# Changes to a minibinder against cytochrome b-c1 complex subunit 7

The target was cytochrome b-c1 complex subunit 7 from Stramenopiles.

Target sequence: MIGALAKLYQRQVGKSLRQLGLRYDDALVEVAEVNKAVSWLGKEEKVARQRRLVRASDLSFKRAYLPEDIQAIQEPMNFYLDDKVEEVRKLGDERNKLTKW

Starting binder sequence: SEELRMAEEFLNFMNRFDRMINLGIRVYRRNIREARRRGDREKAEFYEIKLRLEKSLKEKAEEPRRLMEALVAALQ

A model of the two together, with the target as the first chain:
């Protein structure tokens, strides 16, 4: 029962992201690790990310959602920063080890 | 037990999402103030976009959260 509720909650978060045309990682807080990971995106990925953010902001201001057919092709669970954030953490860990002598 | 483990997974996901949203609101409010103080309009506008998005996600998550809380309470 609880596992089904967790899946239901996750599905509702995904629906909210899809309605605004966002990916989960678009909503990550812009702390140093995330900013560094974003700086590693390709130029076109950065432009696409910015366009998603601006579109979502406009939709939110208008209290509107994407058309259903456009919502269906969204990738709300595309965690496109995960590997980069992990690499940033790994590099930070190596630096910390070198300074703990 | 399986039910306890599922409860922990549910709470972890819900709390992680909630913490992310609330942290974002605090961080972006501060970043907007600092950018405006410096006269950095472009960064202020960017952080204003992010703040609006975090608030919108928080509002959209309120009903699913209430439903989940009610269902969990009914199971206890």
């Amino acid at each position: 029962m609880i596992g089904a509720l967790a899946k239901l909650y996750q599905r509702q978060v995904g629906k909210s992201l899809r309605q605004l045309g966002l990916r989960y990682d678009d909503a990550l807080v812009e702390v140093a690790e995330v900013n560094k990971a974003v700086s590693w995106l390709g130029k076109e990925e950065k432009v696409a990310r910015q366009r998603r953010l601006v579109r979502a902001s406009d939709l939110s201001f208008k209290r509107a959602y994407l058309p259903e057919d456009i919502q269906a092709i969204q990738e709300p669970m595309n965690f496109y920063l995960d590997d980069k954030v992990e690499e940033v953490r790994k590099l930070g860990d190596e630096r910390n080890k070198l300074t703990k002598w | 037990s399986e039910e306890l483990r599922m409860a922990e997974e549910f709470l972890n996901f819900m709390n992680r999402f909630d913490r992310m949203i609330n942290l974002g609101i605090r961080v972006y409010r501060r970043n907007i103030r600092e950018a405006r103080r410096r006269g950095d309009r472009e960064k202020a506008e960017f952080y204003e976009i992010k703040l609006r998005l975090e608030k919108s996600l928080k509002e959209k998550a309120e009903e699913p959260r209430r439903l989940m809380e009610a269902l969990v309470a009914a199971l206890q």

Nothing was measured at the bench; all structures and effects on binding were predicted by a model.

## Design 1: F10V, S56D, K60G

When it came to F10V, S56D and K60G, predicted binding got better. The starting binder had no reliable placement on the target, whereas this one did. V10, in binder helix 1, grazed target I2; in helix 2, D56 brushed target S16 and G60 skimmed target Q12 and V13. Removing bulk may have let the helices settle, but no change was tested alone. This became the current lead.

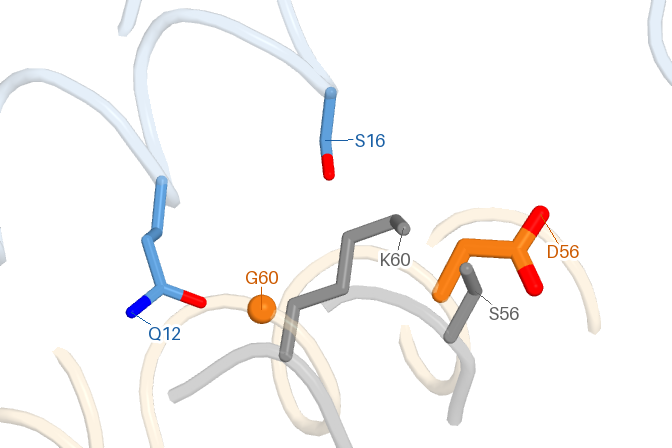
K60G and S56D by target Q12 and S16, with the old binder laid onto the new pose, old side chains gray, new ones orange and target residues blue. In every panel, a dashed line is a polar contact in that particular model; a bond that most other predictions lack is treated as absent in the text.

## Design 2: L23D

The change was L23D, and the predicted hold on the target was looser. In binder helix 1, leucine had rested against target V29, which aspartate hardly reached. Trading a hydrophobic contact for a charge probably cost more than new hydrogen bonds to the target backbone elsewhere repaid. L23 stayed.

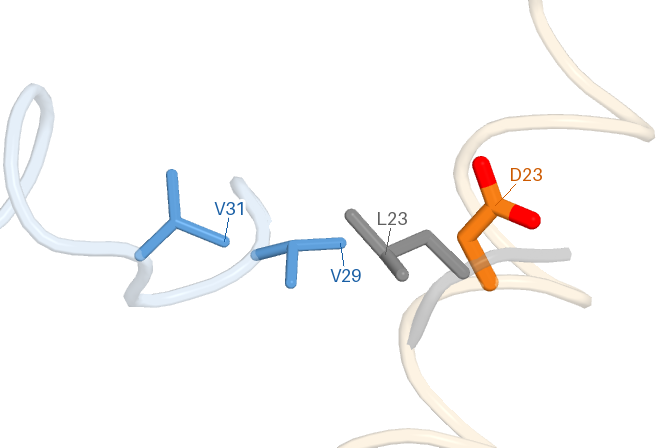
L23D beside target V29 and V31.

## Design 3: E3R, L57H, G60W

With E3R, L57H and G60W, the binder was predicted to rank far below the current lead, and all were dropped. It could no longer be placed reliably. Binder L57 had leaned on target L17, while E3 and G60 had made only glancing contact. A more polar residue at 57 or crowding at 60 could have been responsible.

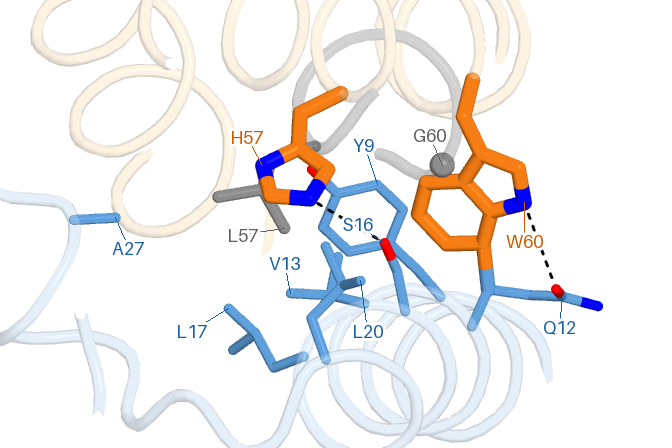
G60W and L57H among target Y9, Q12, V13, S16, L17, L20 and A27.

## Design 4: E54F

As for E54F, predicted binding stayed about where it was. Glutamate had grazed target A27, and phenylalanine settled against target A27 and V29. However, binder L23 and V27 lost their contact with that valine, so the ring seemingly traded one hydrophobic contact for another. E54 stayed.

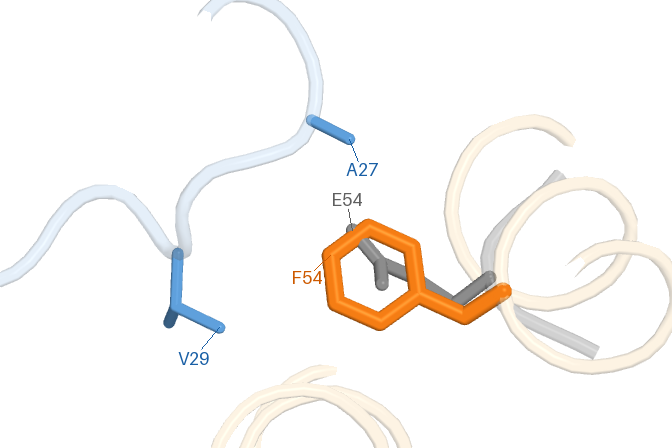
E54F beside target A27 and V29.

## Design 5: A61W

The change was A61W, and the modelled hold was looser. Alanine in binder helix 2 had sat against target Y9; with tryptophan, the binding position became uncertain. A space suited to a methyl group probably could not take an indole ring. A61 stayed.

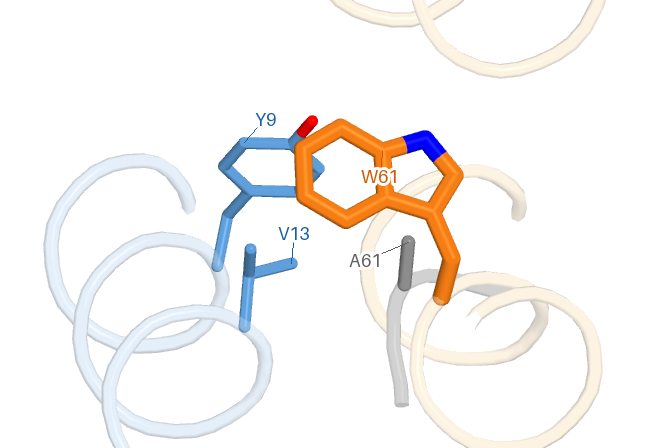
A61W, laid onto the earlier pose, by target Y9 and V13.

## Design 6: I49L, L53A, A61Q

With I49L, L53A and A61Q, the binder was predicted to rank below the current lead, which stood. No dependable complex emerged. Previously, binder I49 had met target S57 and F61, L53 had met target L22, and A61 target Y9. Lost hydrophobic surface at 53 and added bulk at 61 were plausible causes, though neither was isolated.

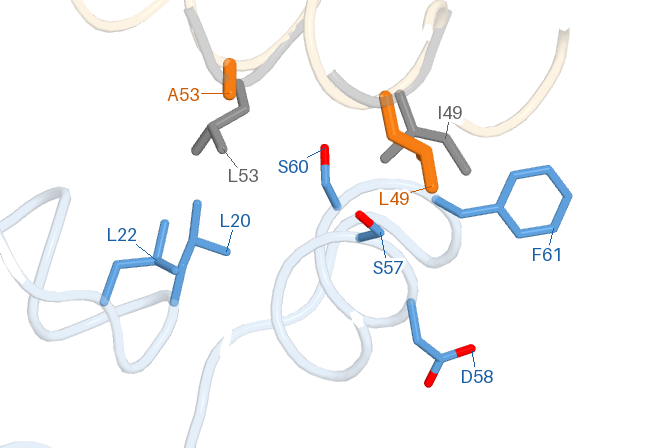
I49L and L53A, laid onto the earlier pose, by target L20, L22, S57, D58, S60 and F61.

## Design 7: R16K, G24D, L71V

When it came to R16K, G24D and L71V, computed binding got worse, and they were discarded. Binder R16 had formed a salt bridge with target D82, G24 had skimmed target V29, and L71 had covered target M1, I2 and L5. Afterwards the placement was unreliable, perhaps because of the charge at 24 or the shorter reach at 71.

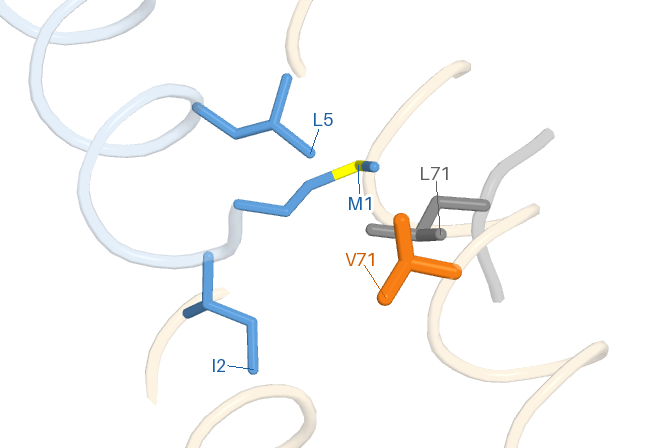
L71V beside target M1, I2 and L5.

## Design 8: A61I

The change was A61I, and the expected hold was looser. Alanine's fit against target Y9 gave way to an unsettled complex. Isoleucine is hydrophobic and much smaller than tryptophan, which suggested that even moderate, branched bulk was too much here. A61 stayed.

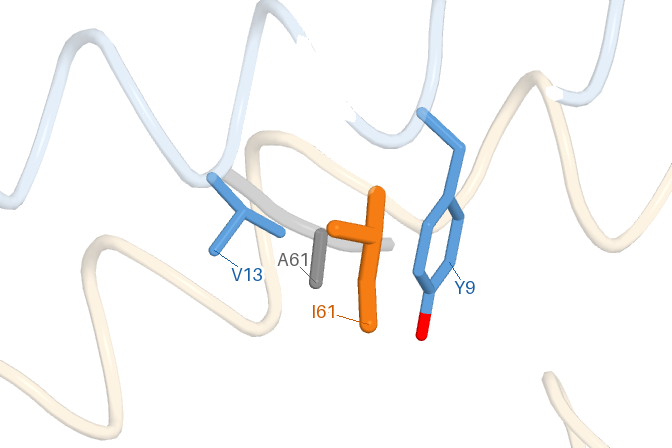
A61I beside target Y9 and V13.

## Design 9: M68V

With M68V, the binder was predicted to rank below the current lead. Methionine in binder helix 2 had lain across target I2 and L5, and the variant found no convincing position. Valine is shorter and less suited to a helix, either of which could have mattered. M68 stayed.

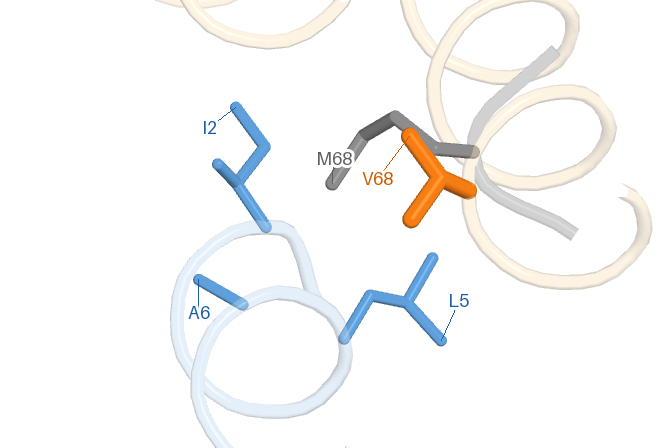
M68V, laid onto the earlier pose, by target I2, L5 and A6.

## Design 10: G24W

As for G24W, predicted binding got far worse. Glycine in binder helix 1 had just reached target V29, and tryptophan left the binder without a trustworthy placement. The target loop probably passed too close to admit a large ring. G24 stayed.

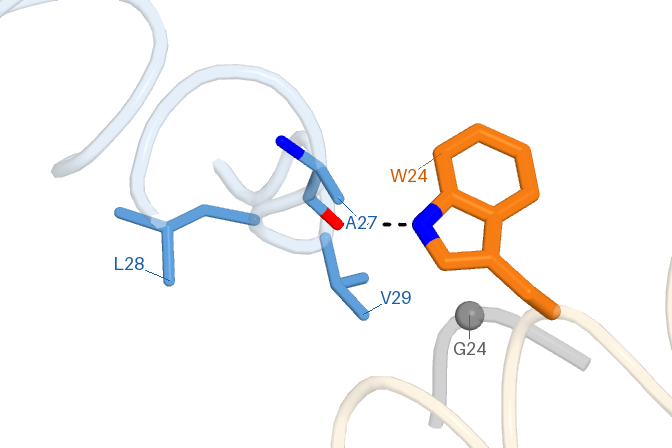
G24W beside target A27, L28 and V29.

## Design 11: F17Q

The change was F17Q, and the predicted hold was far tighter. Phenylalanine in binder helix 1 had rested on target Y24. Glutamine kept that contact, reached target F79 and hydrogen-bonded to target D82. Its amide apparently suited this mixed aromatic and acidic patch better than a nonpolar ring. Elsewhere, binder L23 gained target V31, while binder I49 left target S57 and F61. This became the current lead.

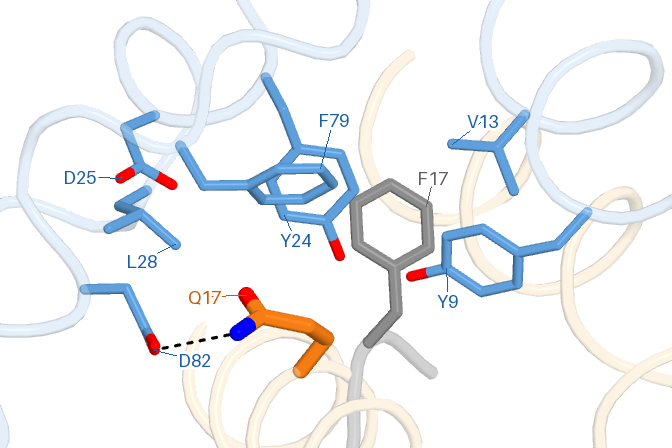
F17Q among target Y9, V13, Y24, D25, L28, F79 and D82.

## Design 12: L67Q

With L67Q, the binder was predicted to rank below the current lead. Both side chains lay against target L5, so the contacts alone did not explain the drop. A polar amide may simply have been a poorer partner for that leucine. Binder L67 stayed.

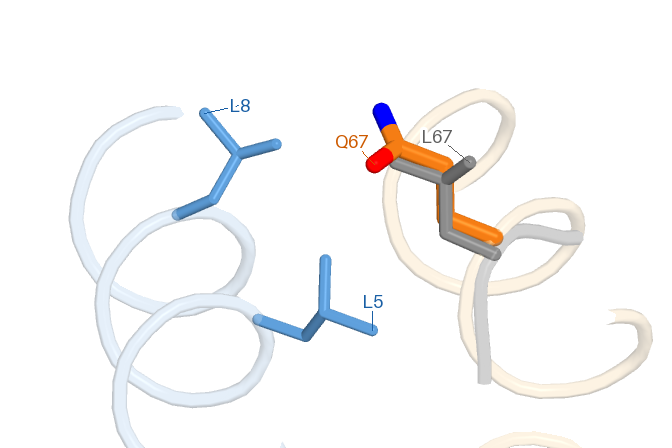
L67Q beside target L5 and L8.

## Design 13: R16H, R19Y, G60F

When it came to R16H, R19Y and G60F, modelled binding got far worse, and none was kept. Binder position 16 lost its salt bridges to target D82 and E86. R19Y removed a like charge near target R89 but made no lasting contact. Binder G60 had hydrogen-bonded through its backbone to target Q12; phenylalanine instead met target S16 and L20, and the binder shifted. Bulk at 60 may have displaced it, though the effects were not separated.

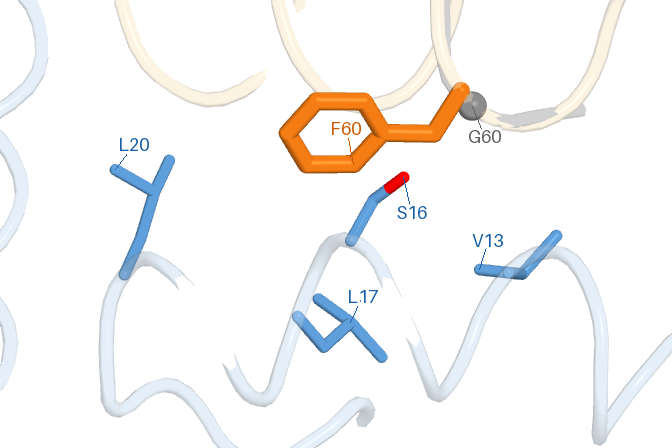
G60F, with the old binder laid onto the new pose, by target V13, S16, L17 and L20.

## Design 14: I49F

The change was I49F, and the computed hold was tighter. Isoleucine in binder helix 2 had reached only target S60, whereas phenylalanine nestled among target L22, L53, A56, S57 and S60. The ring seemed to fill a partly hydrophobic hollow. Binder Q17 and Y28 gained hydrogen bonds to target Y24 and E30, respectively, although binder R16 lost its salt bridges. This became the current lead.

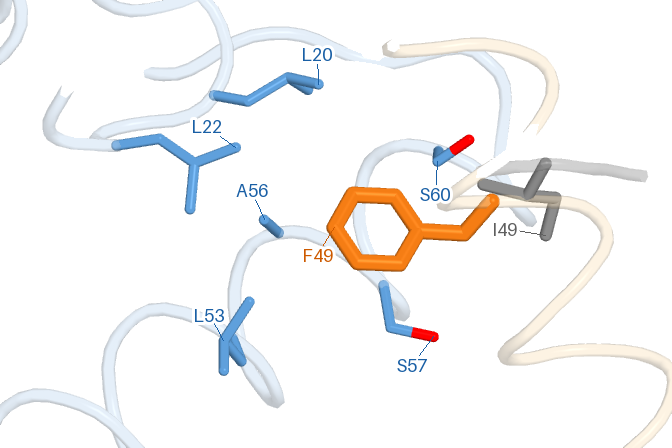
I49F among target L20, L22, L53, A56, S57 and S60.

## Design 15: E63D

With E63D, the binder was predicted to rank alongside the current lead. Glutamate had only brushed target L8 and Q12, and the shorter aspartate made no consistent contact, so there was probably little to lose. E63 stayed.

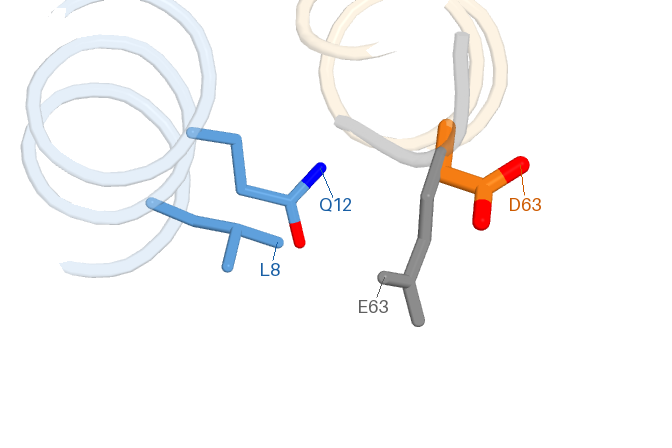
E63D near target L8 and Q12.

## Design 16: F49Y, D56K, M68S

As for F49Y, D56K and M68S, predicted binding got far worse, and the current lead stood. Binder Y49 kept target S57 and S60 but lost target L22, L53 and A56, perhaps because its hydroxyl resisted burial. Binder S68 lost target I2 and scarcely reached L5. Either loss could have outweighed the closer contact of binder K56 with target S16.

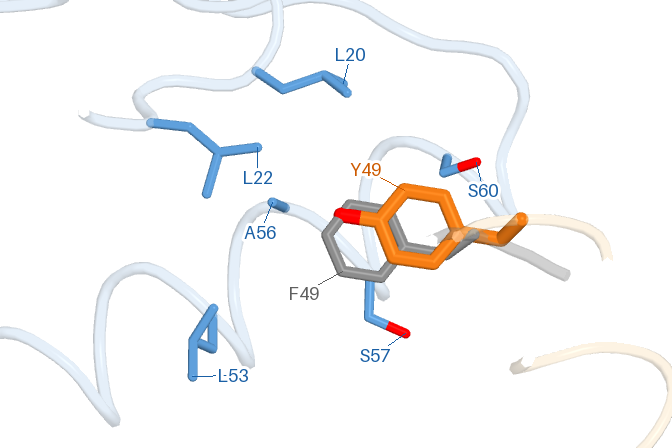
F49Y among target L20, L22, L53, A56, S57 and S60.

## Design 17: M6I

The change was M6I, and the predicted hold was neither clearly tighter nor looser. Both residues sat against target I2, suggesting that either hydrophobic shape served at this end of binder helix 1. M6 stayed.

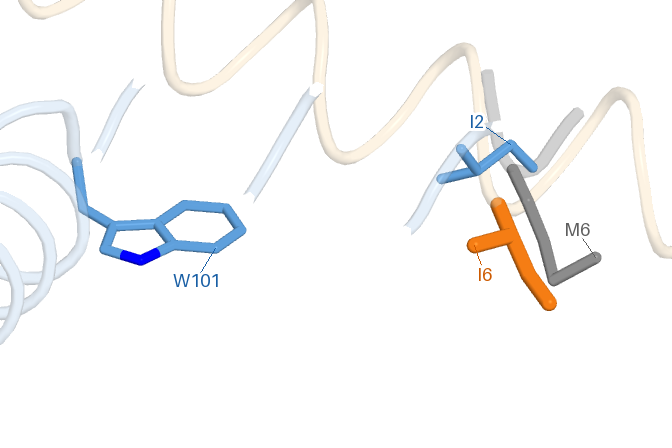
M6I near target I2 and W101.

## Final design

Design 14 was the best overall, carrying F10V, F17Q, I49F, S56D and K60G. It was predicted to bind far better than the start, with a confidently modelled interface.

Final binder sequence: SEELRMAEEVLNFMNRQDRMINLGIRVYRRNIREARRRGDREKAEFYEFKLRLEKDLKEGAEEPRRLMEALVAALQ

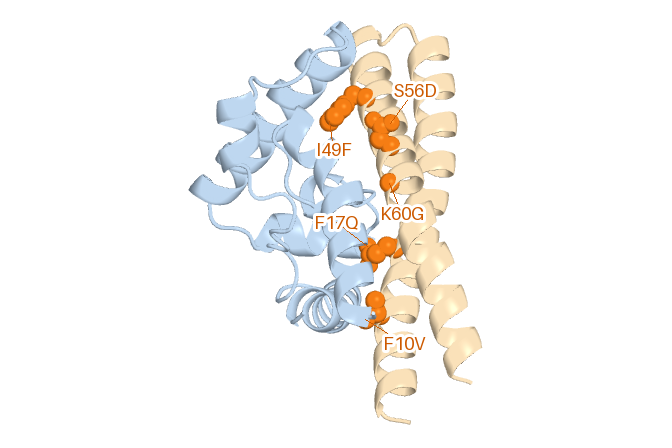
The final complex, with the target pale blue, the binder pale orange and side chains that differ from the start as orange spheres.

## What this target wants from a binder

The predictions favored hydrophobic cover for the target's N-terminal M1, I2 and L5, supplied by binder M6, A7, L67, M68 and L71. Further hydrophobic contacts joined binder F13 and M14 to target Y9, binder L23 and V27 to target V29, and binder L53 and L57 to target L22 and L17, respectively.

The clearest individual preferences were glutamine at binder 17, able to hydrogen-bond near target Y24 and D82, and phenylalanine at binder 49, reaching toward target L22, L53 and A56. Small residues were favored at binder 24 and 61, and probably at 60, although that position never changed alone.

The predictions argued against bulk at those small positions, aspartate at binder 23, a polar side chain at 67 and a shorter one at 68. The single changes at binder 6, 54 and 63 made little predicted difference.